The target is the phosphatase tensin-type domain of bovine auxilin.

Target sequence: SVTSYTKGDLDFTYVTSRIIVMSFPLDSVDIGFRNQVDDIRSFLDSRHLDHYTVYNLSPKSYRTAKFHSRVSECSWPIRQAPSLHNLFAVCRNMYNWLLQNPKNVCVVHCLDGRAASSILVGAMFIFCNLYSTPGPAVRLLYAKRPGIGLSPSHRRYLGYMCDLLADK

Starting nanobody, numbered sequentially along the chain: QLQLVESGGGLVQPGGSLRLSCEASGSISSRNTMAWYRQAPGKQRELVAWIFGGSIIDYADSVKGRFTISRDNAKNTVYLQMNSLRPEDTAIYYCAAHGFVGAELIYHWGKGTPVTVSS

Structure prediction before any mutation:
């Protein structure tokens, strides 16, 4: 019989029913610790066939055909926060995808699995009007994915996002 | 109880215009997303346009340049101005408001207003 995956075999976290954060999907031929692209695809196809988009926040690419060409290449700098404009643009793209169909899910990853994904998901909680301040957004994200490394400067950055949305 | 009521649909010739309105009767934050969807006979409901806040707007490719979404928060109303209408725009148009209950995105739908574009 075909072996099904469990969530414990992959580094995936549903931070909401429709937003997933994961580690960078690597070809495991080299090492084997990380999410393999084929294993990630199999899981996503089994659960969300035709209803997922992957948001690659890293500057590193992979063959997008593995995810049926449903990959948004965001190419954020590895050691810098994105501009507020770019953060906002990705939030718009993700929100548009979610609005298109109630079954649609967003899958977010960066390169090191730490700050970029967390900033984006925190911004999404704020963008979607779930929270109007960064504190509760950060607390929800931390509860769902306790290993995140959000610094005080990251929290201030989310505060800038809140200010931008309140202004317009 | 949030209720969304669409109006302004009807029969119109190709090349014509219609303005749809959606009035909300409940509490809608100015930061809630308002959207228009449409469903043609035999097809799935598709997103047409959405507006978040006063200025964050997106459109389906098939309507860009012809349709304009806007909102008037004082009147608790969202509009869809539809110009240069084509027969393929024929559909029931639904207003929607999007919000969260907990961490889940919830859709609030209007009843729909029919639009027919034919000669």
């Amino acid at each position: 019989s075909v072996t099904s995956y469990t969530k414990g075999d992959l580094d995936f976290t549903y931070v909401t029913s429709r937003i997933i954060v994961m580690s960078f999907p690597l070809d495991s031929v080299d090492i084997g610790f990380r999410n393999q692209v084929d294993d990630i695809r199999s899981f996503l196809d089994s659960r969300h066939l035709d209803h997922y988009t992957v948001y690659n926040l890293s500057p590193k690419s992979y063959r997008t055909a593995k995810f049926h060409s449903r990959v948004s290449e965001c190419s954020w700098p590895i050691r810098q926060a994105p501009s507020l404009h770019n953060l906002f643009a990705v939030c718009r793209n993700m929100y548009n995808w979610l609005l298109q169909n109630p079954k649609n899910v967003c899958v977010v990853h960066c390169l090191d699995g730490r700050a970029a994904s967390s900033i984006l998901v925190g911004a999404m909680f704020i963008f979607c009007n779930l929270y109007s301040t960064p504190g509760p957004a950060v607390r929800l994200l931390y509860a769902k994915r306790p290993g995140i490394g959000l610094s005080p400067s990251h929290r201030r950055y989310l505060g800038y996002m809140c200010d931008l949305l309140a202004d317009k | 109880q949030l209720q969304l009521v669409e109006s302004g649909g009807g029969l119109v010739q190709p090349g014509g215009s219609l303005r749809l309105s959606c009035e909300a009767s409940g509490s809608i934050s100015s930061r809630n997303t308002m959207a228009w969807y449409r469903q043609a006979p035999g097809k799935q409901r598709e997103l047409v346009a959405w507006i978040f806040g006063g200025s964050i707007i997106d459109y389906a490719d098939s309507v860009k340049g012809r349709f304009t979404i806007s909102r008037d928060n004082a009147k608790n109303t969202v509009y869809l101005q539809m110009n240069s209408l084509r027969p393929e725009d024929t559909a029931i148009y639904y207003c929607a408001a999007h919000g969260f209950v907990g961490a889940e995105l919830i859709y609030h739908w209007g009843k729909g207003t029919p639009v027919t574009v034919s000669s």

All structures and binding effects here are predicted by computation, not measured at the bench.

Round 1 tests Y107W on the starting nanobody, the initial reference. In CDR3, Y107 hydrogen-bonds to target R18 and the L98 backbone and rests on P102. In terms of predicted binding, Y107W leaves the binder about level with the reference, which stays. W107 packs against target R18, L98, L99 and P102, so broader packing may offset the lost hydrogen bonds.

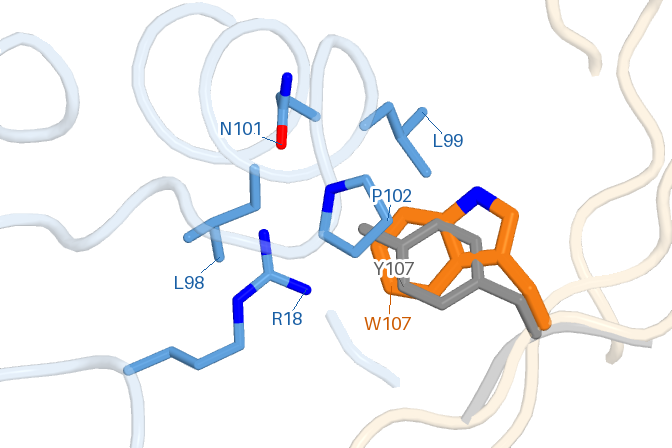
Y107W, with the old side chain gray, the new one orange, and target R18, L98, L99 and P102 blue. These views use one predicted model apiece and draw its polar contacts as dashes; only those that persist from model to model count as bonds in the text.

Round 2 tests W50M+S55D+I56F+F100Y. In CDR2, W50 lies against target R92, Y95 and L99 and hydrogen-bonds to N96, S55 grazes target K168, and I56 meets target F88. CDR3's F100 covers target C128 and L130. Modeling suggests that the set greatly loosens binding versus the reference, and it is dropped. No reliable pose emerges to show which mutation is responsible.

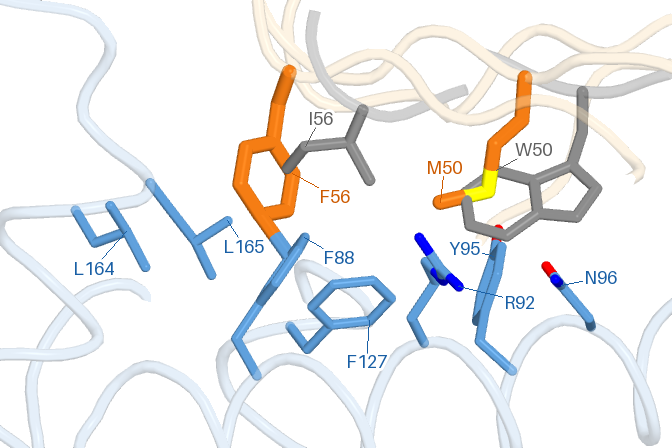
W50M and I56F near target F88, R92, Y95 and N96.

Round 3 tests S55F+H98R+F100W+E104L. Besides revisiting S55 and F100, it changes CDR3's H98, which leans on target L99, and E104, which hydrogen-bonds to target S17. Against the target, this variant is predicted to perform far worse than the reference and is discarded. Its placement is too uncertain for contacts to explain the loss.

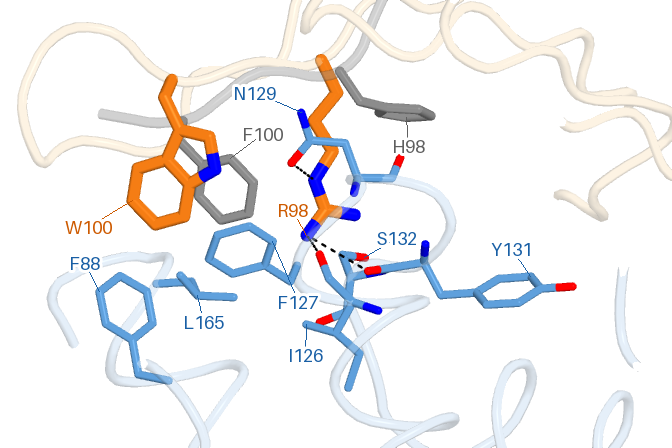
H98R and F100W near target F88, F127 and N129, with the old binder overlaid on the new pose.

Round 4 tests N32Q+I56F+F100Y+A103M. N32 in CDR1 skims target N129, while I56, F100 and A103 meet target F88, C128/L130 and T16, respectively. The variant is expected to lose affinity, so the reference stands. The binding geometry is unresolved. I56F and F100Y recur from round 2, but neither is isolated.

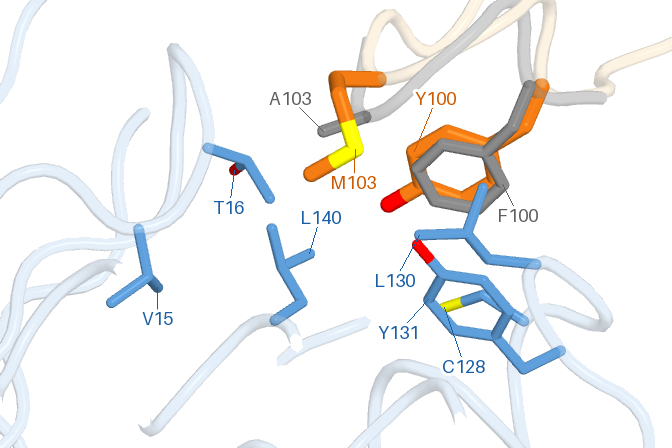
A103M and F100Y near target T16, C128, L130 and L140.

Round 5 tests T33I+Y107I. T33 in CDR1 packs against and hydrogen-bonds to target Y95, and Y107 bonds to target R18 and L98. For predicted binding, the pair makes the binder far inferior to the reference and is dropped. Both mutations remove a hydroxyl, but without a dependable pose the cause stays open.

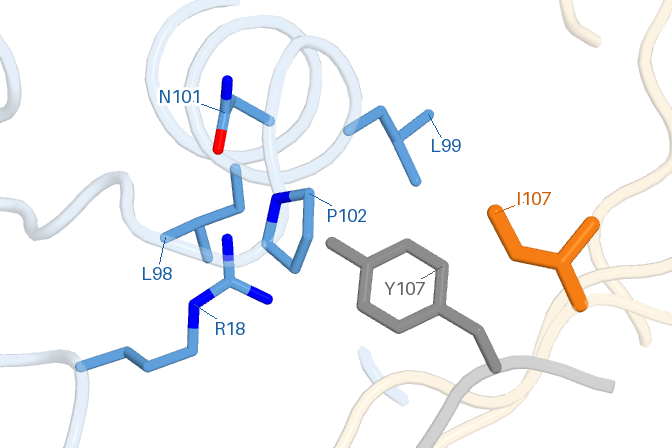
Y107I near target R18, L98, L99 and P102.

Round 6 tests R31W in CDR1, where the arginine only brushes target I126, N129, Y131, S132 and L165. The modeled complex suggests essentially unchanged binding, and the reference stays. W31 just reaches target N129, to which binder N32 and the S30 backbone gain hydrogen bonds, while binder L47 loses target L99. Side chain 31 seems to contribute little.

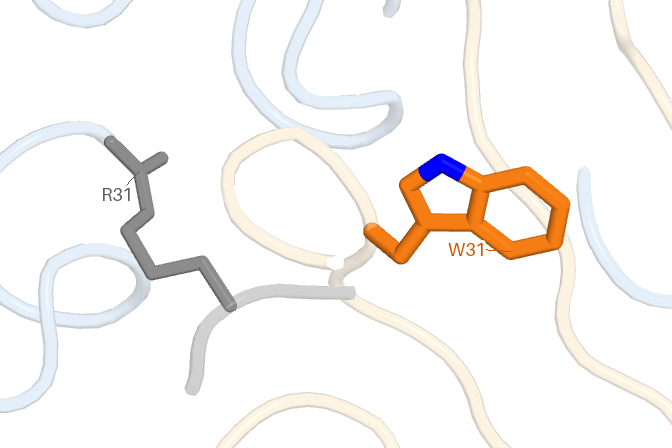
R31W, with the old binder overlaid on the new pose and no target residue near enough to draw.

Round 7 tests R31T+I56Y, changing that peripheral arginine and the isoleucine on target F88. The variant is predicted to perform slightly worse than the reference and is set aside. Y56 keeps target F88 and adds L165, but the pose shifts. Binder T33 leaves target Y95, and framework Y37 moves its hydrogen bond from target L99 to N96. The rearrangement may cost more than the added packing returns.

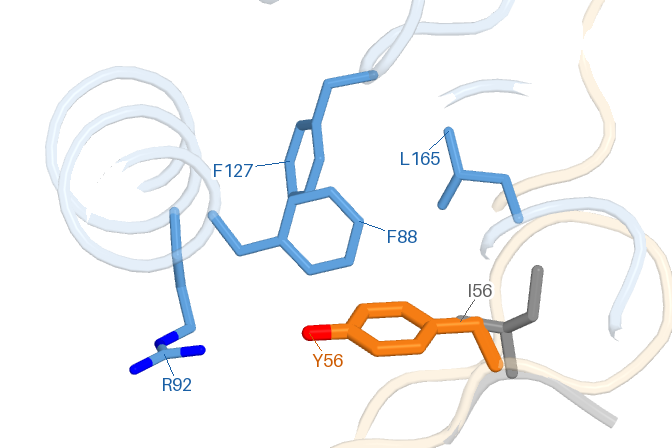
I56Y near target F88, R92, F127 and L165, with the old binder overlaid on the new pose.

Round 8 tests D58N+E104D. D58 in CDR2 lightly contacts target R92 and N96, and E104 hydrogen-bonds to target S17. The variant is expected to gain a great deal of affinity and becomes the reference. N58 and D104 keep the same partners, and binder F52 loses target L165. The contacts do not explain the gain, which could come from removing one charge, shortening the other side chain, or both.

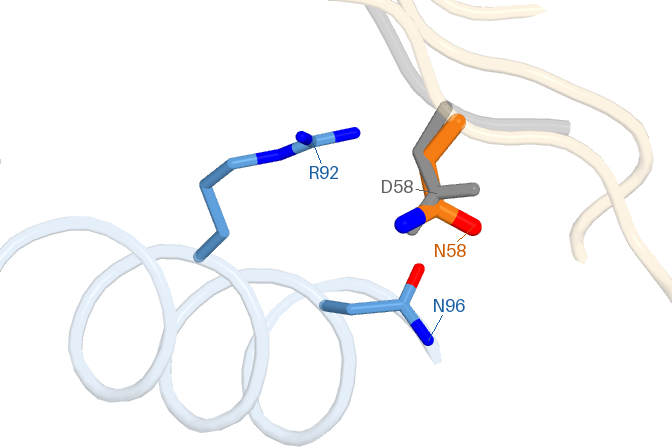
D58N beside target R92 and N96.

Round 9 tests S30D+H98W. S30 in CDR1 has no consistent partner, and H98 sits on target L99. In predicted binding, the pair makes the binder inferior to the reference and is dropped. W98 packs against target R18 and L99, and the D30 backbone bonds to target N129, but binder Y107 loses its bond to target L98. The bulky indole may crowd its neighbors, though the added charge could also matter.

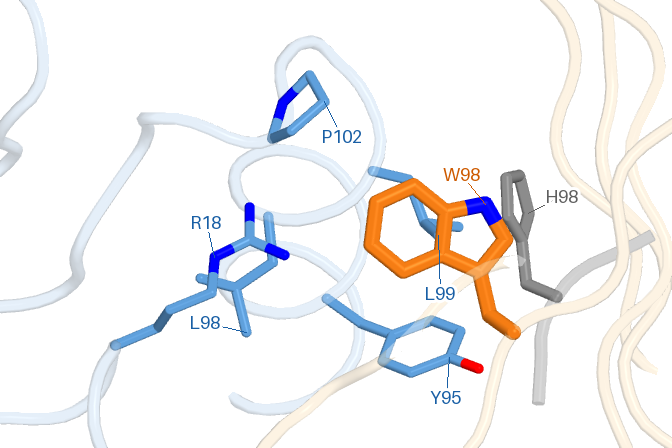
H98W near target R18, Y95, L98 and L99.

Round 10 tests H98I alone, again replacing the histidine on target L99. The modeled complex suggests tighter binding, and this becomes the reference. I98 keeps that contact, although binder Y107 loses its bond to target L98 and its packing on P102. A compact aliphatic side chain probably suits the target leucine better than a polar ring does.

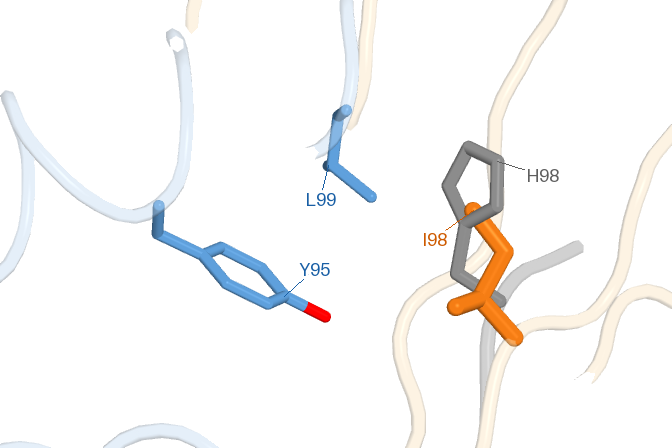
H98I beside target Y95 and L99.

Round 11 tests G54N+I57T in CDR2. G54 grazes target K168, and the I57 backbone hydrogen-bonds to target R92. The variant is predicted to perform on par with the reference, which is retained. Both contacts persist, though binder R31 loses a bond to target N129. A backbone bond plausibly depends little on the side chain at 57.

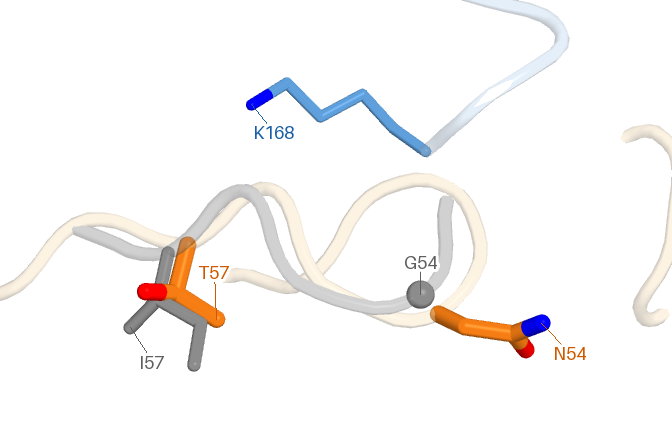
I57T and G54N, shown with target K168.

Round 12 tests S55G+I98V+F100W+Y107W. S55 skims target K168, I98 meets target L99, F100 covers target C128 and L130, and Y107 now only brushes target L98 and L99. The variant is expected to gain affinity, and all four mutations carry forward. G55 has no stable contact, and V98 stays on target L99. W100 adds target T16 and a hydrogen bond to the C128 backbone, W107 packs against target L99 and P102, and the binder's A103 backbone bonds to target S17. Tryptophan offers more surface than phenylalanine, plus an NH donor, which may help, but no mutation is isolated.

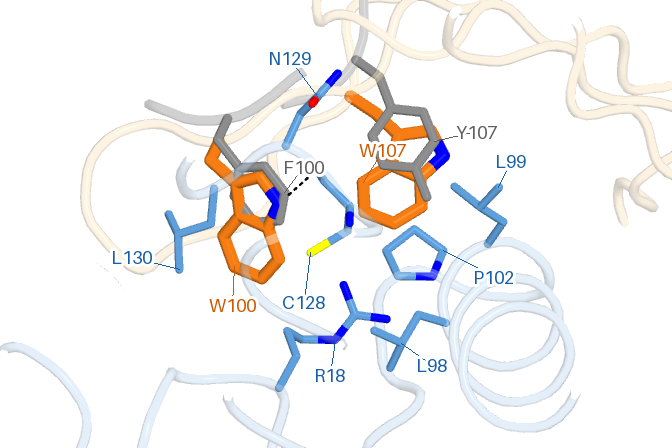
F100W and Y107W near target L99, P102, C128 and L130.

Round 13 tests F52N+G54N in CDR2. F52 now lies against target F127, C128 and N129, while G54 has no lasting contact. In predicted binding, the pair makes the binder superior to the reference and is adopted. N52 hydrogen-bonds to the target F127 backbone. N54 bonds to target N129 and rests on L165, and the binder's G53 backbone also bonds to N129. Since G54N brings no gain alongside I57T in round 11, this polar network may depend on the smaller residue at 52 or on the round 12 changes.

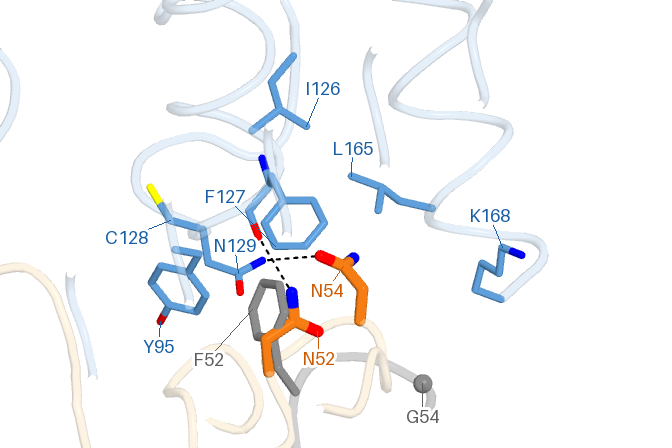
F52N and G54N near target F127, C128, N129 and L165.

Round 14 tests W50M+I57Q. W50 spans target R92, Y95, N96, L99 and F127 and hydrogen-bonds to N96, while I57 just reaches target R92. The modeled complex suggests little change in binding, so the reference stays. M50 retains only target Y95, but the backbones of binder Q57 and N54 bond to target R92 and K168, respectively. These gains may compensate, and they suggest that W50M alone need not account for round 2.

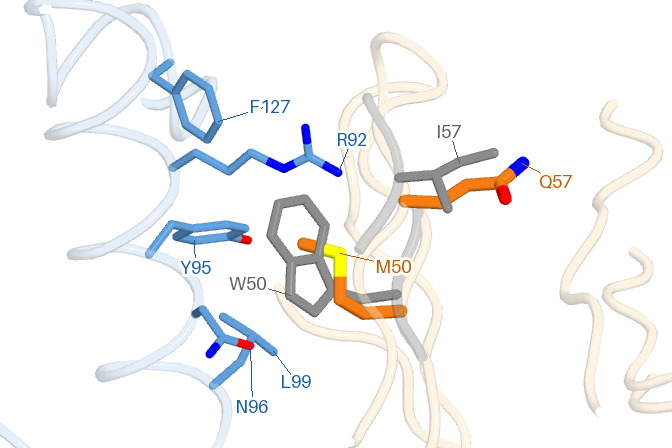
W50M and I57Q near target R92, Y95, N96 and L99.

Round 15 tests T33L+A103L. T33 hydrogen-bonds to target Y95, while A103 touches target T16 and bonds through its backbone to S17. The variant is predicted to perform about as well as the reference and is not adopted. L33 packs against target Y95 and L99 without the bond, and L103 adds target L130 and L140. Binder W50 loses some packing and N52 loses its bond to target F127, perhaps cancelling the gains.

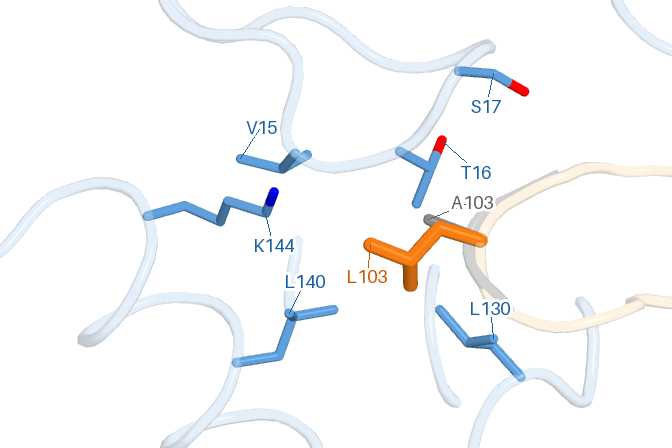
A103L near target T16, S17, L130 and L140.

Round 16 tests W50D alone, replacing the indole that spans the target helix from R92 to L99. The variant is expected to lose much of its affinity and is discarded. D50 touches only target L99, and binder L47, G53 and N54 also lose contacts. A short, charged side chain likely leaves this surface uncovered and is costly to shield from water.

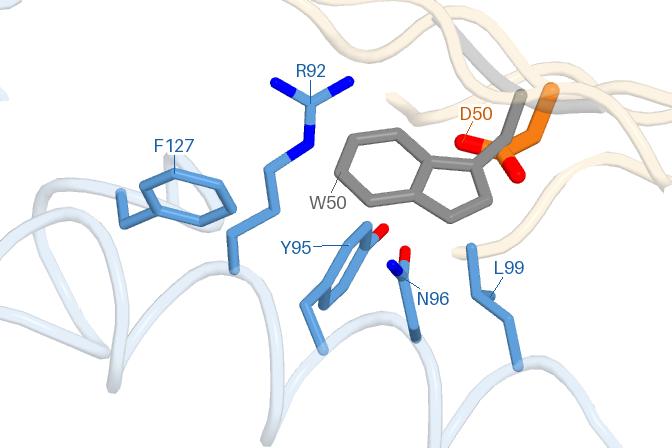
W50D near target R92, Y95, N96, L99 and F127.

Round 17 tests T33Y+W50Y. Both old residues lie on target Y95, and they hydrogen-bond to target Y95 and N96, respectively. In predicted binding, the pair makes the binder slightly inferior to the reference and is dropped. Y50 keeps the N96 bond but loses target R92 and F127. Y33 reaches target F127 and C128 and bonds to the F127 backbone, while binder N52 and G53 lose their bonds. The new ring at 33 may displace existing interactions.

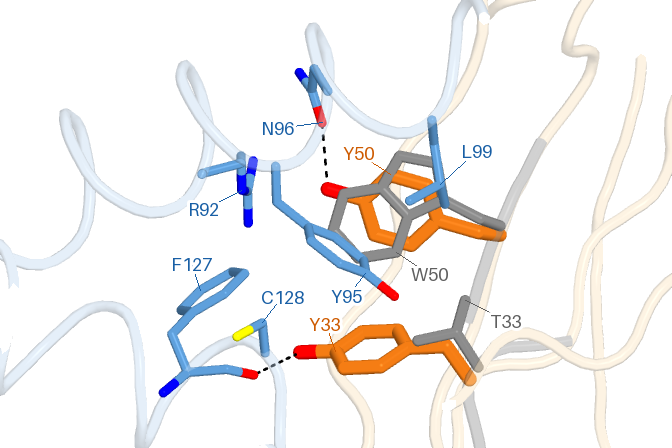
W50Y and T33Y near target Y95, N96, F127 and C128.

The best design overall comes from round 13 and is predicted to bind far better than the start, with a confidently modeled interface. It carries F52N+G54N+S55G+D58N+H98V+F100W+E104D+Y107W.

Final sequence: QLQLVESGGGLVQPGGSLRLSCEASGSISSRNTMAWYRQAPGKQRELVAWINGNGIINYADSVKGRFTISRDNAKNTVYLQMNSLRPEDTAIYYCAAVGWVGADLIWHWGKGTPVTVSS

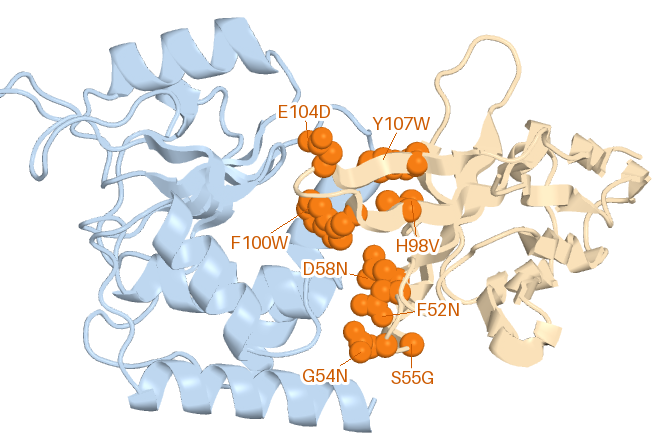
The final complex, with the target pale blue, the binder pale orange, and side chains changed from the start as orange spheres.

The predictions favor hydrophobic cover for the target helix around Y95 and L99. On the binder, that means tryptophan at 50, a compact isoleucine or valine at 98, and framework L47, supported by hydrogen bonds from T33 and Y37. Binder W107 extends this cover toward target P102, although it is no better than tyrosine when tested alone, and binder I56 covers target F88.

Along target F127 to N129, the predictions favor hydrogen-bonding partners: asparagines at binder 52 and 54, and tryptophan at 100, all introduced in combinations. Binder N58 and D104, facing target N96 and S17, together give the largest predicted step up, for reasons the contacts leave unclear.

The clearest thing to avoid is aspartate at binder 50. Tryptophan or arginine at 98 and aromatic residues at 56 appear only in variants predicted to bind less well, though always with other mutations. Extra contacts bring no reliable predicted gain when existing ones are lost to make them.